# Mutating a minibinder against a bdelloid DUF4773 protein

The target is a DUF4773 domain-containing protein from Bdelloidea.

Target sequence: MFYPFLFLIALNIATISSYETKPNWSGTFNVTPLCNRDVCCCLSGEVNVKEIAYFFMTLSGKLVGQCNGLSTFFLPAIKPSTFSTKLPIVGVMNLSEDSTLVTVESPLGTHCNGRAVRKS

Starting binder: GKIKLPNVKIEVDYENKEIKVKNFKSLDEALDVGFAILMKIKELGLEELFDKIDGMDIEPEKNDKGEEVYKIEIEMPKEYLDILADIIKDLFN

Computed backbone of the complex, before any changes:
């Protein structure tokens, strides 16, 4: 007599697996300590990710450290449909499954990696 | 580097406050050009135009041969249409 019950459990499990979360890149993120400012160009303070339109976004914020005199950045981008995207020069940006944490894998080494947490 | 897409057409509709960039063969091609437009605005130091974009979408349509093609539609106030149209034209010339 377990077949009807097992079918219902299996159906619910399959339904849950079909509802993947979608990435939400837009919002404001607070940079947390990770990047070594003595040798790297690092994000600082708040990073704003603003949706321009359905397919596009801008990233902006402040820089500290070895940034060749730059103290701010502004970068348009294609809005990713996935939780990971590669941006030229910046590296690989990763968004957590709940869209609350962004990490940046620097091409210059792990000591230049970035991290930011979504501001509520 | 100029974009070499000879079939792409740029239309300015002052009445409807739009620029249409038409006849892309794929969504990816339209996305690449849309990104190039935004990068050109930044390169020219005209970032204030980002706040004037009321809409920017990519939509499928049928061409005269019945083929599915894509267009970029950019909505903005009339006074900015010529500036953006010139920026876009410069990408292709």
């Amino acid at each position: 007599m377990f077949y009807p019950f097992l079918f219902l459990i299996a159906l619910n499990i399959a339904t849950i697996s079909s509802y993947e979360t979608k990435p939400n890149w837009s919002g404001t993120f607070n940079v947390t300590p990770l990047c070594n400012r003595d040798v790297c160009c690092c994000l600082s303070g708040e990073v704003n990710v603003k949706e321009i339109a359905y397919f596009f976004m801008t990233l902006s914020g402040k820089l500290v450290g070895q940034c060749n005199g730059l103290s701010t950045f502004f970068l348009p981008a294609i809005k990713p449909s996935t939780f990971s995207t590669k941006l030229p020069i910046v590296g690989v940006m990763n968004l957590s499954e709940d869209s609350t944490l962004v990490t940046v894998e620097s091409p210059l080494g792990t000591h230049c990696n970035g991290r930011a947490v979504r501001k509520s | 580097g100029k974009i070499k897409l000879p079939n792409v057409k740029i239309e300015v509709d002052y009445e409807n406050k739009e620029i249409k960039v038409k006849n892309f063969k794929s969504l990816d091609e339209a996305l690449d050009v849309g990104f190039a437009i935004l990068m050109k605005i930044k390169e020219l130091g005209l970032e204030e135009l980002f706040d004037k974009i009321d809409g920017m979408d990519i939509e499928p349509e049928k061409n005269d041969k019945g083929e599915e093609v894509y267009k970029i539609e950019i909505e903005m106030p009339k006074e900015y249409l010529d500036i953006l149209a010139d920026i876009i034209k410069d990408l292709f010339n």

All structures and binding effects described here were computed, and none was measured.

## I53M and I58F

The mutant carrying I53M and I58F was a poorer predicted binder than the starting design, which remained the parent. The binder's loop residue Ile53 had grazed target Ile52, while Ile58, on strand 3, had rested against target Phe55. The mutant could not be placed reliably on the target, leaving the cause unclear.

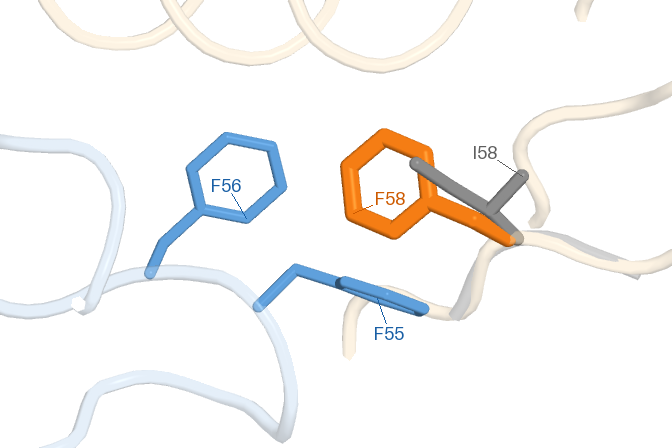
I58F overlaid on the parent's pose near target Phe55 and Phe56, with the old side chain gray, the new one orange and target residues blue. In every panel, a dashed line is a polar contact in that particular model; the discussion ignores those that don't recur across predictions.

## F35L and I83L

With F35L and I83L, predicted affinity was far higher, and this mutant became the parent. On binder helix 1, Leu35 met target Pro76, Ala77 and Ile78, just as phenylalanine had. Position 83, on helix 3, made no lasting contact either way. Leucine may fit that nonpolar patch more comfortably, but the unchanged contacts cannot explain the gain or assign it to either mutation.

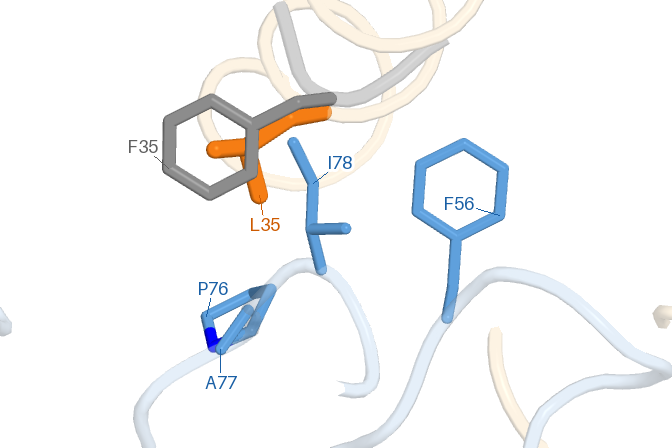
F35L beside target Phe56, Pro76, Ala77 and Ile78.

## L35I and K42Y

L35I with K42Y reduced predicted binding, so the parent was kept. Binder Ile35 reached target Phe56 and held Pro76 but left Ala77 and Ile78. Tyr42, further along helix 1, kept lysine's contact with target Phe74 but not Pro76. Binder Met39 gained a contact while Leu27, Leu38 and Glu47 lost some, suggesting that the helix sat differently.

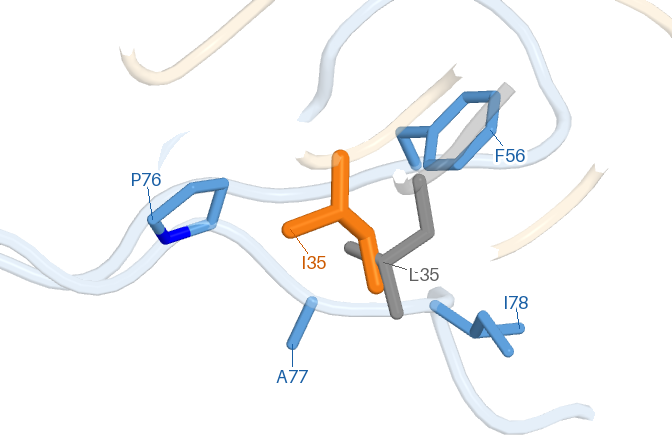
L35I with target Phe56, Pro76, Ala77 and Ile78.

## L31I and K42N

Predicted binding was essentially unchanged by L31I and K42N, and the parent stayed. On helix 1, binder Ile31 retained target Phe55 and Ile78 but lost Phe56. Asn42 preserved lysine's packing and added a hydrogen bond to the backbone of target Phe74. The loss and gain may have offset each other.

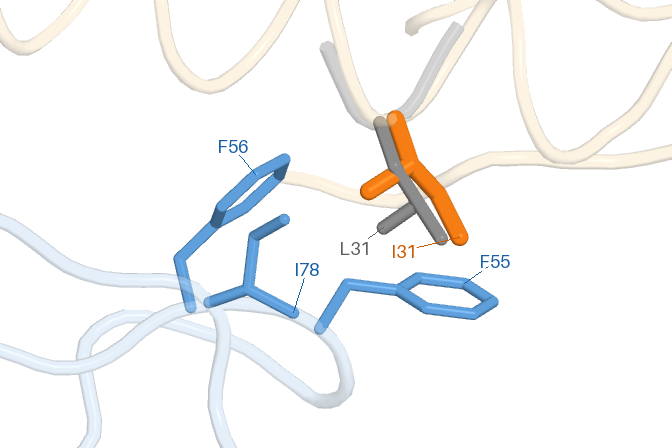
L31I near target Phe55, Phe56 and Ile78.

## G34F and M56W

Combining G34F and M56W gave a much poorer predicted binder, which was dropped. The binder's Gly34, on helix 1, had skimmed target Phe56, and its Met56, on strand 3, had packed against the same ring. No dependable binding arrangement emerged, perhaps because two bulky aromatics crowded one spot.

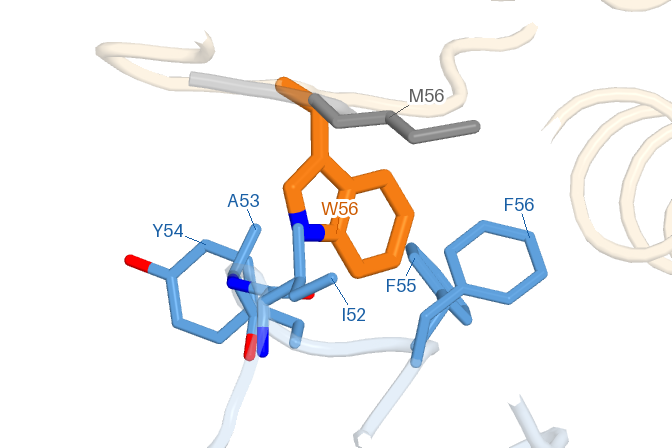
M56W overlaid on the parent's pose, alongside target Ile52 through Phe56.

## G34F and D57I

Predicted affinity was far lower with G34F and D57I, and neither was kept. Binder Asp57, on strand 3, had only brushed target Ala53 and Tyr54. Again the complex could not be modelled with confidence. The shared G34F is the natural suspect, since glycine often occupies spaces too tight for a side chain, but it was never tested alone.

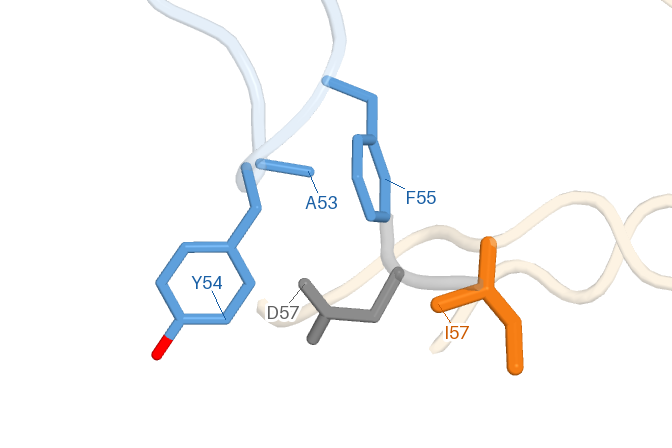
D57I near target Ala53, Tyr54 and Phe55.

## L27E and I53A

L27E and I53A sharply reduced predicted binding and were discarded. Binder Leu27, on helix 1, had lain against target Phe55, which glutamate hardly reached. Ala53 gave up the packing that isoleucine made with target Ile52 in this parent, and binder Phe50 lost target Pro76. Both mutations removed hydrophobic cover, a plausible cause of the decline.

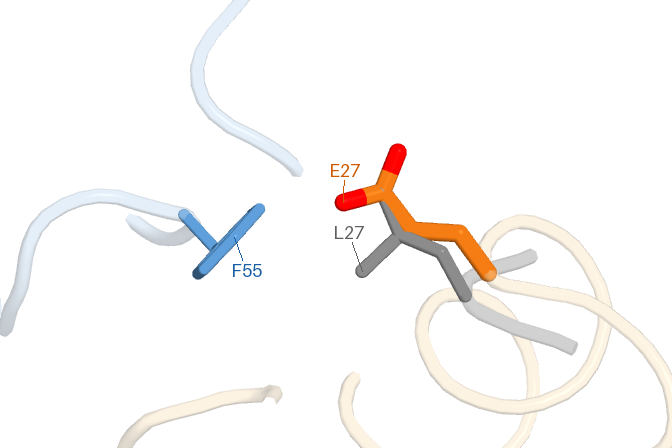
L27E beside target Phe55.

## D32A and L35Y

The D32A and L35Y mutant was a poorer predicted binder and was set aside. On helix 1, shortening binder Asp32 removed a marginal contact with target Ile78. Tyr35 kept target Ala77 and Ile78 but lost Pro76. Like the original phenylalanine, a large ring may suit this patch less well than leucine.

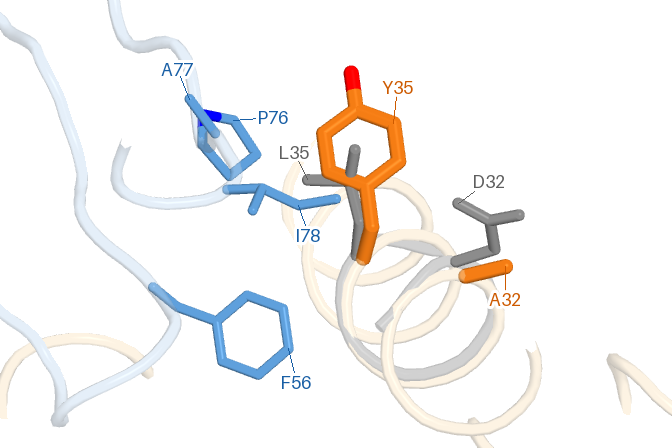
L35Y and D32A with target Phe56, Pro76, Ala77 and Ile78.

## E47D and F50M

E47D and F50M, both on binder helix 2, left predicted affinity much lower, and the parent stood. Glu47 had leaned on target Phe74, but the shorter aspartate made no stable contact. Met50 retained target Ile52 and Phe74 without reaching Pro76 as phenylalanine had. Together they probably loosened this helix's hold.

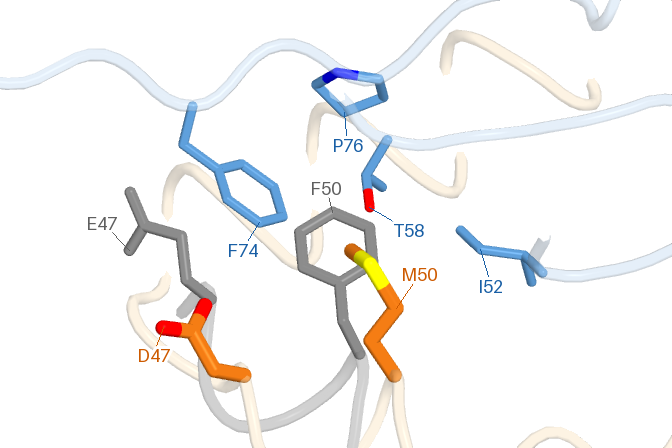
F50M and E47D near target Ile52, Thr58, Phe74 and Pro76.

## E47G and D51N

Predicted binding was reduced by E47G and D51N, so neither went forward. Binder Gly47 had no side chain to lay against target Phe74, and glycine also tends to destabilize helices. On the same helix, Asn51 replaced aspartate's salt bridge to target Lys50 with a hydrogen bond, preserving the contact without the charge attraction.

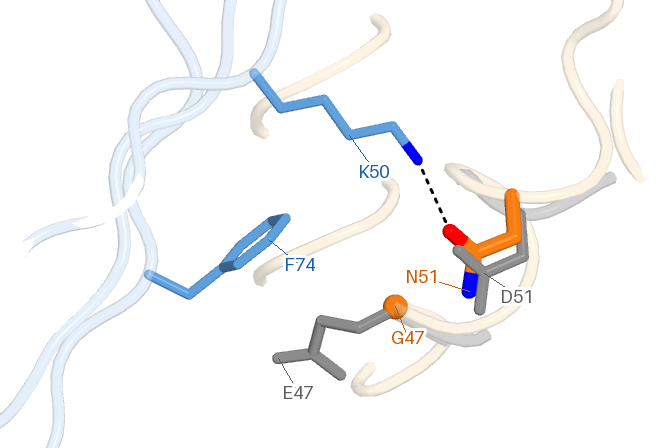
D51N and E47G with target Lys50 and Phe74.

## F50Y and D51Q

F50Y plus D51Q yielded a poorer predicted binder, and the parent was retained. Binder Tyr50 held target Phe74 but lost Ile52 and Pro76, possibly because its hydroxyl was awkward in nonpolar surroundings. Neutral Gln51 lost the link to target Lys50, and binder Lys42 slipped off target Pro76.

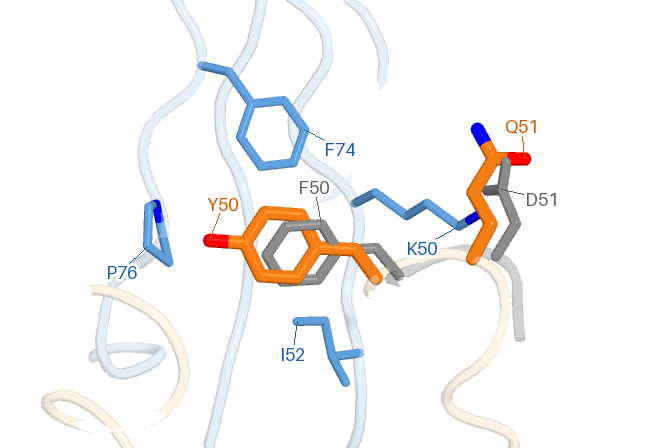
F50Y and D51Q beside target Lys50, Ile52, Phe74 and Pro76.

## L38F and D51W

With L38F and D51W, predicted binding was greatly reduced, and both were abandoned. Binder Leu38, on helix 1, had nestled among target Ile52, Phe56 and Pro76, where a ring might not fit. Tryptophan could not reproduce binder Asp51's salt bridge. With no trustworthy model of the complex, both explanations remain tentative.

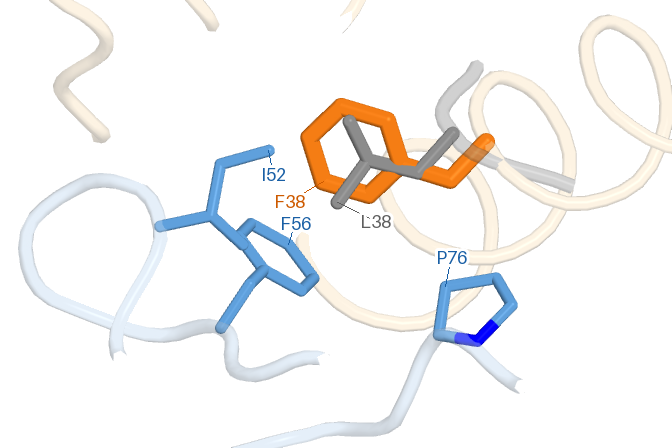
L38F among target Ile52, Phe56 and Pro76.

## F50W and M56L

Predicted affinity was lower for F50W with M56L, which did not replace the parent. Binder Trp50 kept phenylalanine's partners and added target Thr58 and Leu75, while Leu56 met target Phe56 as methionine had. Binder Lys42 lost target Pro76 but gained a hydrogen bond to the Phe74 backbone. These contacts do not readily explain the decline: touching more of the target need not mean fitting it better.

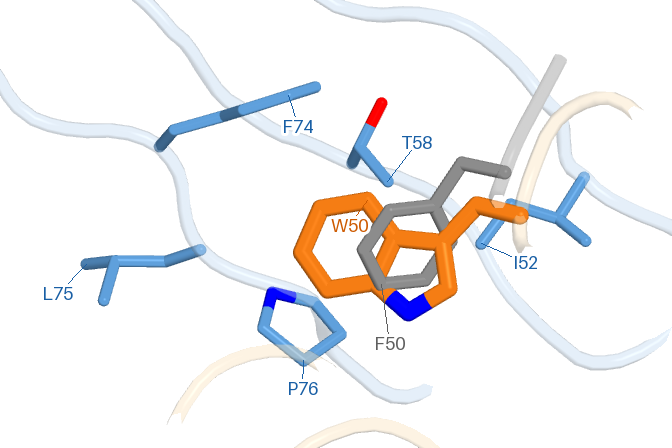
F50W with target Ile52, Thr58, Phe74, Leu75 and Pro76.

## F50M and I58T

The mutant with F50M and I58T was a poorer predicted binder and was not pursued. Binder Met50 kept only target Phe74. Smaller, more polar Thr58 held target Phe55 but lost Phe56, which isoleucine reached in this parent. Binder Leu31 also left target Ile78, so thinner hydrophobic packing was a likely cause.

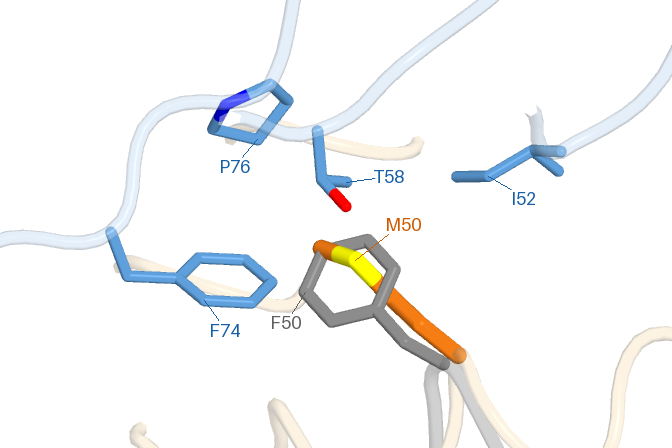
F50M near target Ile52, Thr58, Phe74 and Pro76.

## L31K and L35I

L31K and L35I lowered predicted affinity, leaving the parent in place. Binder Lys31 lost target Phe56 and brought a charge beside nonpolar Phe55 and Ile78. Ile35 added target Phe56 to leucine's contacts, but binder Leu27, Lys42 and Glu47 each lost packing. Leu27 and Glu47 had also come away in the earlier L35I mutant, hinting that branching near the backbone disturbed how the binder sat.

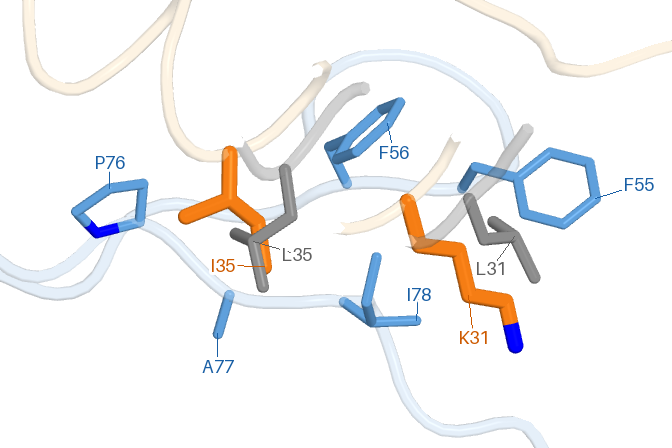
L35I and L31K with target Phe55, Phe56, Pro76, Ala77 and Ile78.

## L31Y and L38F

L31Y together with L38F made a far poorer predicted binder, which was rejected. The binder's two leucines had flanked target Phe56, and with rings in their place no convincing complex formed. That repeated the earlier L38F result and suggests limited room, although either mutation could have contributed.

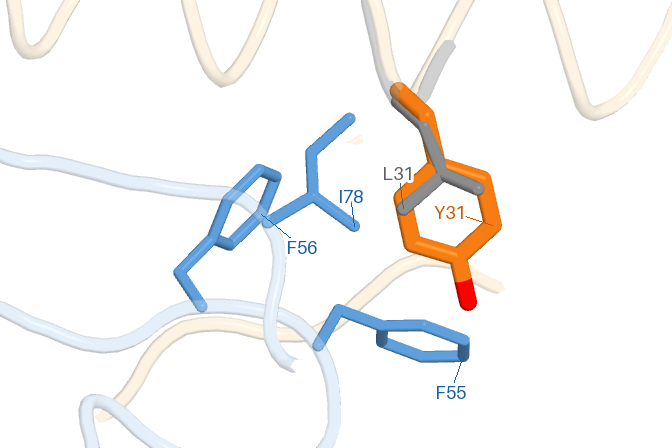
L31Y overlaid on the parent's pose near target Phe55, Phe56 and Ile78.

## L38M and D57H

Predicted binding was reduced with L38M and D57H, and the parent carried on. Binder Met38 kept target Phe56 and Pro76 but lost Ile52, which leucine's forked tip may reach more easily. His57 still grazed target Ala53, though no longer Tyr54.

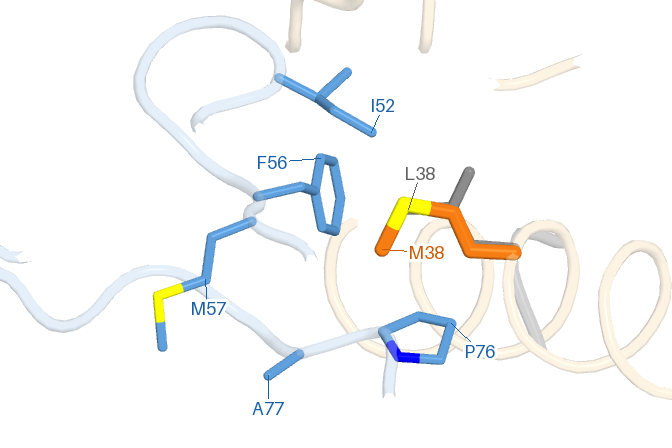
L38M beside target Ile52, Phe56, Met57, Pro76 and Ala77.

## E47R and M56F

E47R and M56F improved predicted binding, and this mutant became the parent. Binder Arg47 packed against target Phe74 despite the reversed charge, suggesting that length mattered more there. The binder's new Phe56 kept contact with target Phe56 and also reached Ile52, plausibly filling nonpolar space. Binder Lys42 gained a hydrogen bond to the backbone of target Phe74. Neither mutation can be credited alone.

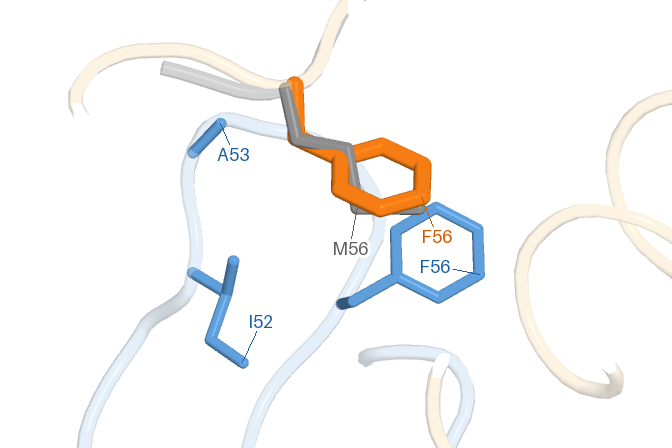
M56F with target Ile52, Ala53 and Phe56.

## The final design

The best design carried F35L, E47R, M56F and I83L. It was a far better predicted binder than the start, with a confidently modelled interface.

Final binder: GKIKLPNVKIEVDYENKEIKVKNFKSLDEALDVGLAILMKIKELGLRELFDKIDGFDIEPEKNDKGEEVYKIEIEMPKEYLDLLADIIKDLFN

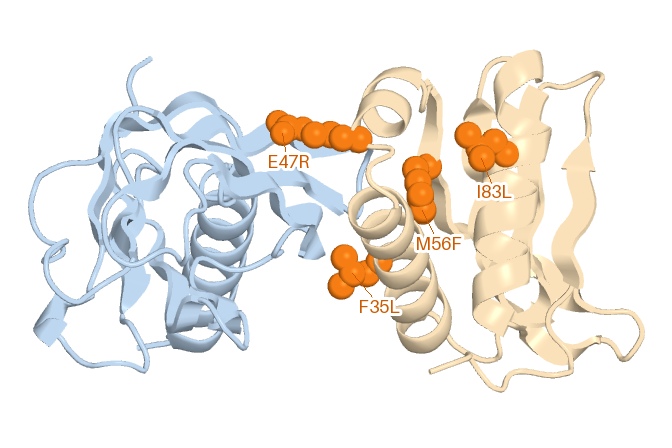
The final complex, with the target pale blue, the binder pale orange and side chains that differ from the start as orange spheres.

## What this target wants from a binder

The predictions favor close hydrophobic packing over target Ile52, Phe55, Phe56, Phe74 and Pro76 through Ile78. On binder helix 1, that meant leucines at 27, 31, 35 and 38, with Met39 against target Pro76. Lys42 combined packing with a backbone hydrogen bond, as did asparagine in a mutant with similar predicted binding.

On binder helix 2, the predictions favor a long side chain at 47 against target Phe74, and phenylalanine at 50. On strand 3, they favor phenylalanine at 56 and isoleucine at 58, covering target Ile52, Phe55 and Phe56. Binder Asp51 seems worth keeping, though its salt bridge was not among the final contacts.

The predictions argue against rings at binder positions 34, 35 and 38, isoleucine at 35, charges at 27 and 31, and shorter side chains at 47, 53 and 58. Because every mutation was tested with a partner, these preferences are inferences.